Interviewer: The target is a DUF6916 domain-containing protein from Pseudoalteromonas: MEKYTFENLKSIEGQPLEIKSPDYQASLQISEVTYSPTNNEHWEGYIVYLKNTDTSNVPEQGNYMVSHPELGSVELFMCPNSPSEIEIIFSRKKVLNEP

The starting antibody Fv, numbered sequentially along each chain, is: VH: EVQLQQSGAELVKPGASVKLSCTASGFTVTDYFMHWVKQRPEQGLEWIGRINALTGQTKYDPKFQGKATITADTSSNTAYLQLSSLTSEDTAVYYCARDNRFDYWGQGTTLTVSS VL: DIVLTQSQKFMSTSVGDRVSVTCKASQNVMAFLAWYQQKPGQSPKALIYSASNRHSGVPDRFTGSGSGTDFTLTISNVQSEDLAEYFCQQYYSNPYTFGGGTKLEIK

Co-folded model of the target and the binder:
């Protein structure tokens, strides 16, 4: 999703993202948005960390519909690091740095 | 201070079962995933499975289903690995580790299966 | 299962050198890749998570890079205490799998 840029996600750090799949629904707070420090020369990487306060209901790794009122909806791969911390990793093609 | 203290070395006969323990200090196991990993010189590190200690939900490598049972006891802050129908292939060092990042590891428990 | 191949089983280097340990995944694991150090007689120690993030207390001479299928752990200014075996591990898909390891010898 074009609106799920690093800058836009950083600007809503601390706000919730709505997460949905057939078997899972939650509102998870963005706890941190950070660049991945290493990418190949063609790709920009950044990571969104989500806080899960209901540790009895932890999403499996996989694809989820992620929504925010300002950014819209997009399907993203999420992976739990722990019952309380979920990770979304973004890889976007570097256009401005290549051409 | 986070620590994972594993039970002592085991020498067991083929066909028996064994239950290894991993006791956490410095954190509460119900807040984390707890994993078990097998290490043999020729086969390296193999993930056995994990438990969410709060819910009891487990995931296993299919190669270990039927062989391994992971449980947890929240009152003692301890995760367990039970291995059944032991064979020489089960001779290994077994580690517990915390979370999907494996940020802390126990000291390992050596299991020897010998006639 | 996702196979992680560490093509160099052994590497030899000297104090002060720069060495790179490689890991190739059989499928895209995005950046859900970790690196561990295991010194002789010890349990593994976490070095890197999310391909490039150092765990707390890990010296900055350890750097991780890569995404997708090709990953590298670079040790700059190698120290004598870096004598160890280094493993990559993916946590993108179950079952979690480890690379076969790379033993680093310090001359």
């Amino acid at each position: 999703m074009e609106k799920y840029t690093f800058e836009n996600l950083k600007s809503i750090e601390g706000q919730p993202l709505e997460i949905k799949s057939p078997d899972y629904q939650a509102s998870l707070q963005i706890s941190e948005v950070t660049y991945s420090p290493t990418n190949n020369e063609h790709w920009e990487g950044y990571i969104v960390y989500l806080k899960n306060t209901d540790t009895s209901n932890v999403p499996e790794q996989g694809n989820y519909m992620v929504s925010h009122p300002e950014l819209g909806s997009v399907e993203l791969f999420m992976c739990p690091n722990s019952p309380s911390e979920i990770e979304i990793i973004f890889s976007r093609k570097k256009v401005l740095n290549e051409p | 201070e986070v620590q994972l203290q594993q039970s002592g070395a085991e020498l067991v006969k083929p066909g028996a079962s064994v239950k290894l323990s991993c006791t956490a200090s410095g954190f509460t196991v119900t807040d984390y995933f707890m994993h078990w990993v097998k290490q043999r010189p020729e086969q390296g590190l193999e993930w056995i499975g994990r438990i969410n200690a709060l819910t009891g939900q487990t995931k296993y490598d299919p190669k270990f289903q039927g062989k391994a049972t992971i449980t947890a006891d929240t009152s003692s802050n301890t995760a367990y690995l039970q291995l059944s129908s032991l064979t020489s292939e089960d001779t290994a060092v077994y580690y517990c580790a915390r979370d999907n990042r494996f940020d802390y590891w126990g000291q390992g428990t050596t299991l020897t299966v010998s006639s | 299962d996702i196979v992680l191949t560490q093509s160099q089983k052994f590497m030899s280097t000297s104090v002060g050198d720069r060495v790179s340990v490689t890991c190739k995944a059989s499928q895209n694991v995005m950046a859900f890749l970790a690196w561990y150090q295991q010194k002789p007689g010890q349990s593994p120690k976490a070095l890197i998570y999310s391909a490039s993030n150092r765990h707390s207390g890990v010296p900055d001479r350890f750097t991780g890079s890569g995404s997708g299928t090709d990953f590298t752990l670079t040790i700059s200014n190698v120290q004598s205490e870096d004598l160890a075996e280094y493993f990559c591990q993916q946590y993108y898909s179950n079952p979690y799998t480890f690379g076969g390891g790379t033993k680093l010898e310090i001359k």

Designer: Every structure and binding outcome here comes from computation, not measurement.

Interviewer: What does light-chain S93Q, in CDR-L3, do in the first trial?

Designer: Predicted affinity is essentially unchanged. Serine and the longer glutamine both only graze target Q61, so the starting design remains the current lead.

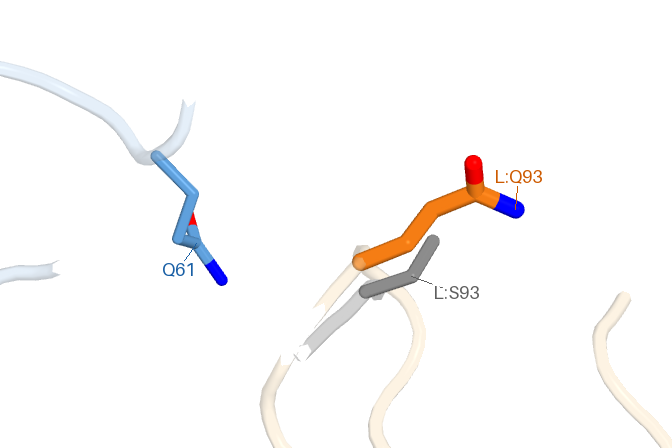
Light-chain S93Q beside target Q61, with the old side chain gray, the new one orange and target residues blue. The close-ups each come from a single predicted structure, whose polar contacts are dashed; the text counts only contacts that most of the models share.

Interviewer: What about heavy-chain R101N with light-chain N94M?

Designer: The predicted effect is negative. In CDR-H3, neutral asparagine gives up arginine's salt bridges to target E85 and E87. In CDR-L3, methionine loses a hydrogen bond to target Q61, although light-chain Y96 picks one up. Either mutation could be responsible.

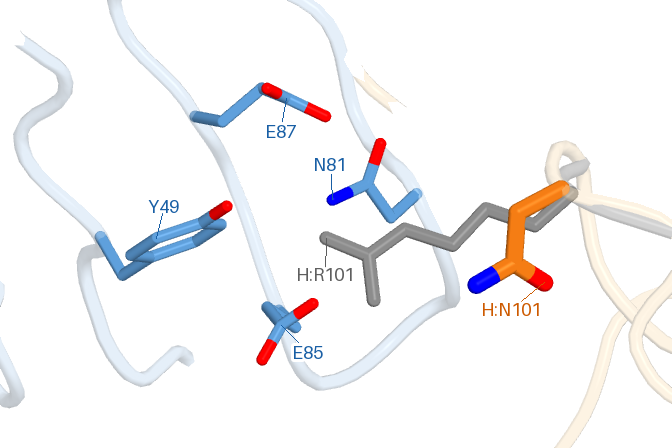
Heavy-chain R101N with target Y49, N81, E85 and E87.

Interviewer: And light-chain Y92W, in CDR-L3?

Designer: That variant is expected to be a much weaker binder. Tyrosine rests against target F77, whereas the tryptophan variant cannot be placed reliably. The larger ring may not fit.

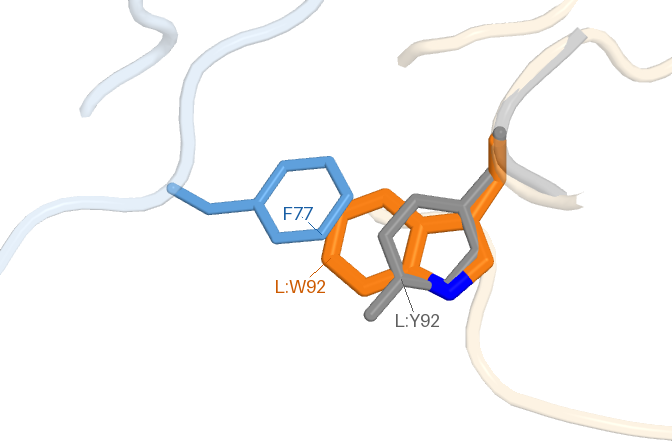
Light-chain Y92W laid onto the earlier design's pose, beside target F77.

Interviewer: How does heavy-chain Y32F fare in CDR-H1?

Designer: The predicted effect is neutral. Either ring only brushes target P83, suggesting the hydroxyl contributes little. The current lead stays.

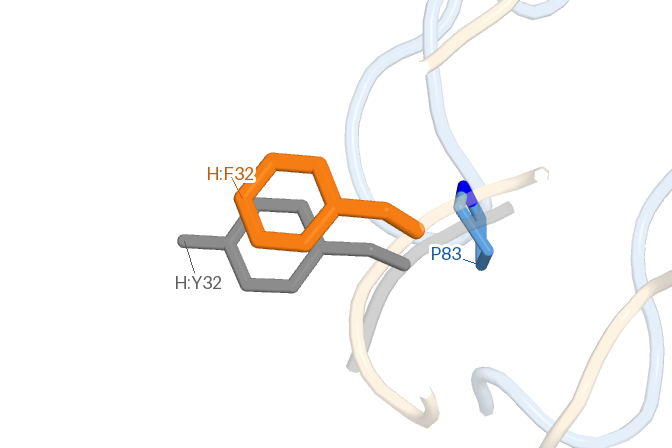
Heavy-chain Y32F beside target P83.

Interviewer: What happens with heavy-chain N100H plus light-chain S52T?

Designer: Predicted affinity decreases sharply. The CDR-H3 asparagine hydrogen-bonds to the backbone of target P80 and N81, while the CDR-L2 serine bonds to target S36 and lies against P37 and T38. The variant has no dependable pose, leaving the cause unclear.

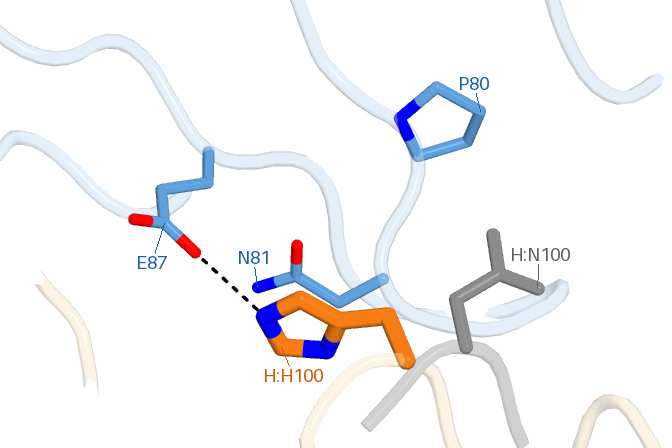
Heavy-chain N100H with target P80, N81 and E87.

Interviewer: And heavy-chain D99S, next door in CDR-H3?

Designer: It is expected to reduce affinity greatly. Aspartate sits against target S82, and with serine the binding geometry becomes uncertain. That modest contact hardly explains so large a drop.

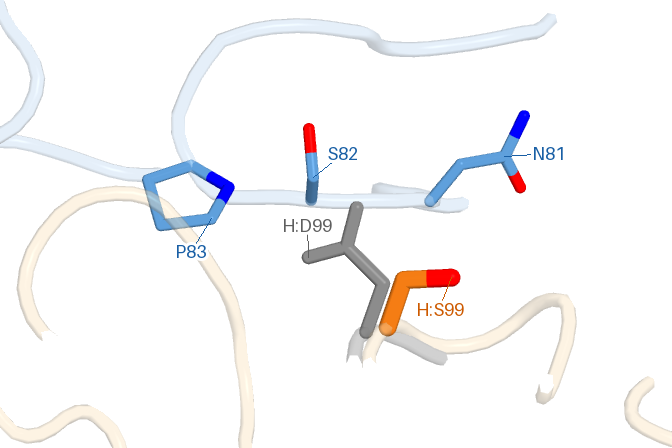
Heavy-chain D99S with target N81, S82 and P83.

Interviewer: What comes of heavy-chain K59N with light-chain S52I?

Designer: This is expected to be a weaker binder. CDR-H2 loses lysine's salt bridge to target E60. In CDR-L2, isoleucine still touches target S36 but lacks the hydroxyl that bonded to it, and contact with P37 and T38 goes. Both mutations may contribute.

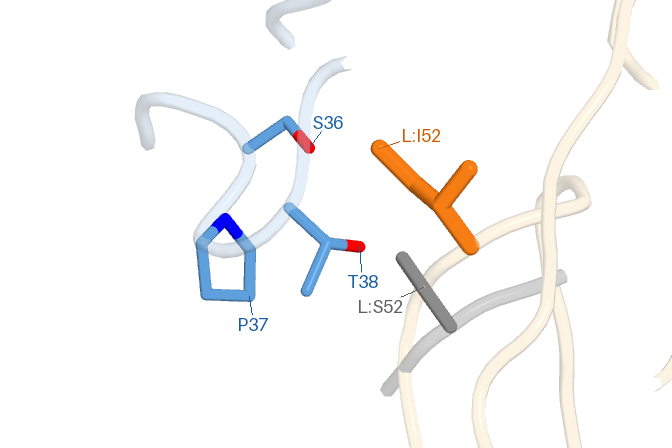
Light-chain S52I with target S36, P37 and T38.

Interviewer: How about heavy-chain N52M and L54Y, both in CDR-H2?

Designer: Predicted affinity holds about level, so neither is kept. Methionine trades a hydrogen bond to the target T55 backbone for nonpolar contact with V58 and P83, perhaps an even exchange. Tyrosine covers target T55 and S56, as leucine does.

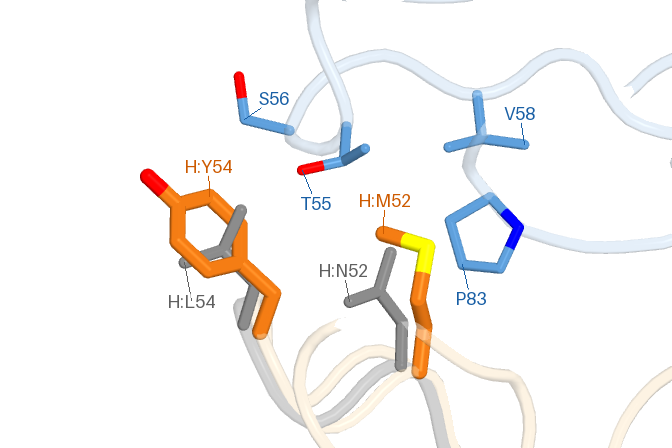
Heavy-chain N52M and L54Y with target T55, S56, V58 and P83.

Interviewer: What does light-chain F32Y do in CDR-L1?

Designer: Predicted affinity increases, making this the current lead. The ring stays against target F77, C79 and I89, and a hydrogen bond to the I89 backbone appears. Tyrosine's hydroxyl probably supplies a polar anchor while preserving the hydrophobic fit.

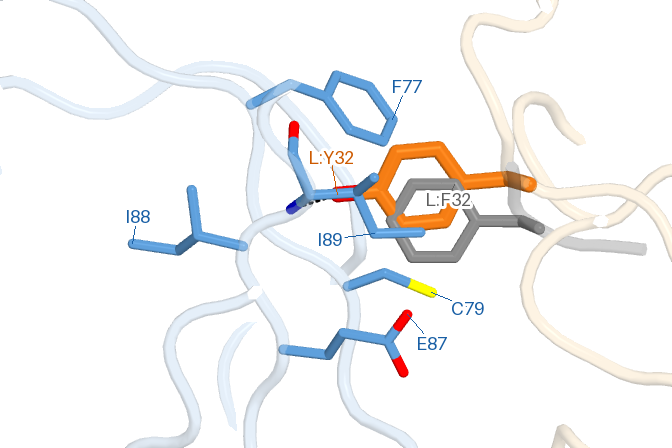
Light-chain F32Y with target F77, C79, E87, I88 and I89.

Interviewer: From there, what about heavy-chain N100K with light-chain M30F?

Designer: The predicted effect is strongly negative. Lysine keeps the bond to the target P80 backbone and reaches Q61, but the backbone pairing with N81 disappears. In CDR-L1, phenylalanine loses methionine's contact with target F77. The new contacts apparently fail to compensate.

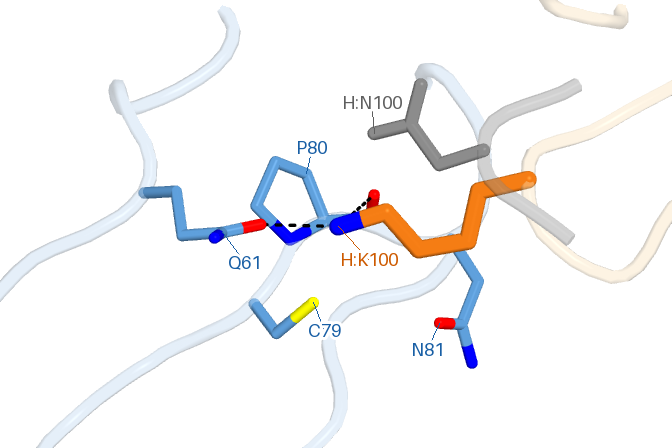
Heavy-chain N100K with target Q61, C79, P80 and N81.

Interviewer: And heavy-chain Y32L together with light-chain S50Q?

Designer: The pair is expected to reduce affinity substantially. Leucine, like tyrosine, only skims the target. The CDR-L2 glutamine keeps serine's hydrogen bond to target E87 and adds contacts with Y49 and I89, while heavy-chain D99 loses touch with target S82. These contacts do not readily explain the result.

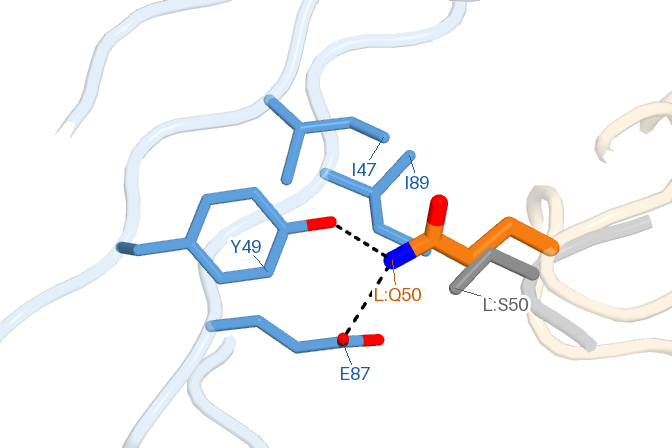
Light-chain S50Q with target I47, Y49, E87 and I89.

Interviewer: What follows from heavy-chain F33M, in CDR-H1?

Designer: A much weaker binder is expected. In the current lead, phenylalanine nestles against target V58, P80, S82 and P83; methionine yields no trustworthy placement. A flat, rigid ring may suit those prolines better than a flexible chain.

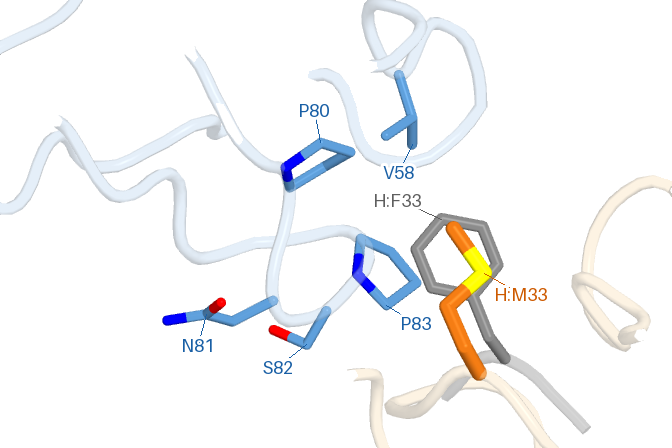
Heavy-chain F33M with target V58, P80, N81, S82 and P83.

Interviewer: How do light-chain M30Q and N53M fare?

Designer: Together they are expected to enhance affinity, and both join the current lead. Glutamine loosens contact with target F77, but the CDR-L2 methionine keeps asparagine's contact with target P37 and also reaches I47. That hydrophobic packing may help, though neither mutation is tested alone.

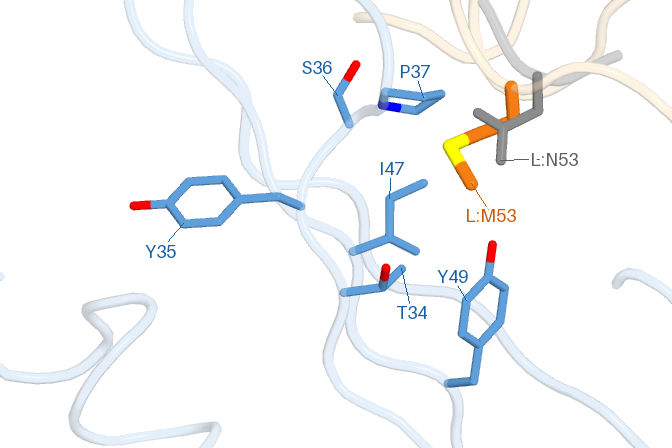
Light-chain N53M with target residues including S36, P37, I47 and Y49.

Interviewer: What about heavy-chain D99E with light-chain Y32F?

Designer: Predicted affinity decreases steeply. Phenylalanine gives up the hydrogen bonds that tyrosine now makes to the backbone of target F77 and I89, undoing an earlier gain. The longer glutamate only grazes target N81 and S82, and heavy-chain R101 loses its salt bridge to target E87, which may add to the cost.

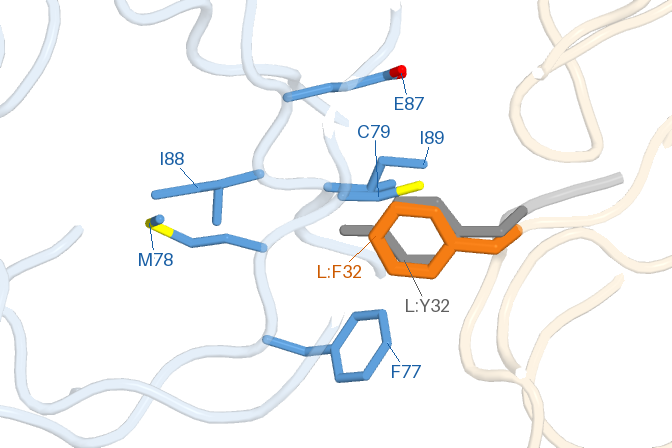
Light-chain Y32F with target residues including F77, C79, E87 and I89.

Interviewer: And light-chain A31L with Y32I, in CDR-L1?

Designer: Their predicted effect is heavily negative. Leucine loses alanine's contact with target I89. Isoleucine touches only target F77, without tyrosine's backbone bonds or broad coverage. Light-chain S67 and Y91 lose contacts too, suggesting a wider disturbance.

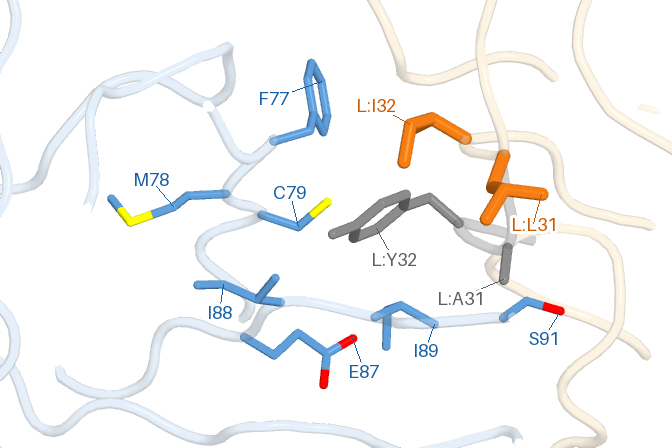
Light-chain Y32I and A31L with target residues including F77, C79, I89 and S91.

Interviewer: What happens with heavy-chain N100Q plus light-chain S50A?

Designer: The predicted effect is positive, and both are kept. Glutamine loses the bond to target P80 but preserves the backbone pairing with N81. Alanine swaps a hydrogen bond to target E87 for packing against I47 and I89, plausibly good company for a methyl group. Light-chain Y96 also gains a bond to target Q61. Neither mutation can be credited separately.

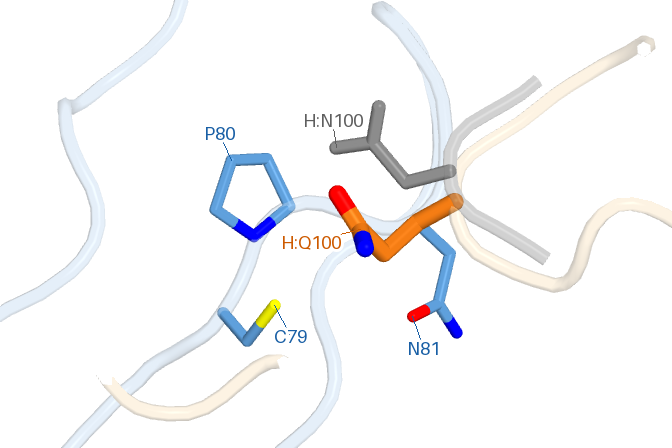
Heavy-chain N100Q with target C79, P80 and N81.

Interviewer: Which design is best overall?

Designer: That one, carrying heavy-chain N100Q and light-chain M30Q, F32Y, S50A and N53M. It is expected to be a much stronger binder than the start, and its interface is confidently modelled. Its sequence is: VH: EVQLQQSGAELVKPGASVKLSCTASGFTVTDYFMHWVKQRPEQGLEWIGRINALTGQTKYDPKFQGKATITADTSSNTAYLQLSSLTSEDTAVYYCARDQRFDYWGQGTTLTVSS VL: DIVLTQSQKFMSTSVGDRVSVTCKASQNVQAYLAWYQQKPGQSPKALIYAASMRHSGVPDRFTGSGSGTDFTLTISNVQSEDLAEYFCQQYYSNPYTFGGGTKLEIK

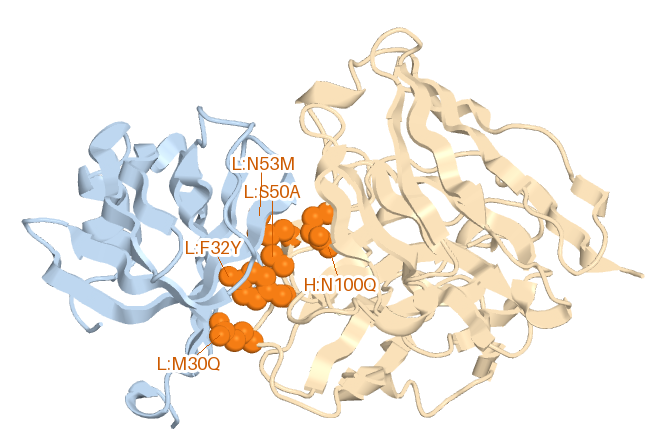
The final complex, with the target pale blue, the binder pale orange and side chains that differ from the start as orange spheres.

Interviewer: So what does this target want from a binder?

Designer: The predictions favor particular aromatics: heavy-chain F33 over target P80 to P83, light-chain Y92 against target F77, and light-chain Y32 across target F77, C79 and I89, with its hydroxyl reaching the backbone. Nonpolar light-chain A50 and M53 seem to suit the area around target I47, though each arrives with a partner mutation.

They also favor keeping positive heavy-chain R101 and K59 opposite the target's glutamates, aspartate at heavy-chain 99, an amide side chain at heavy-chain 100 with the backbone paired to target N81, and light-chain S52 bonded to target S36.

The clearest mutations to avoid are heavy-chain F33M and D99S and light-chain Y92W. Paired trials also caution against removing salt bridges or placing histidine or lysine at heavy-chain 100.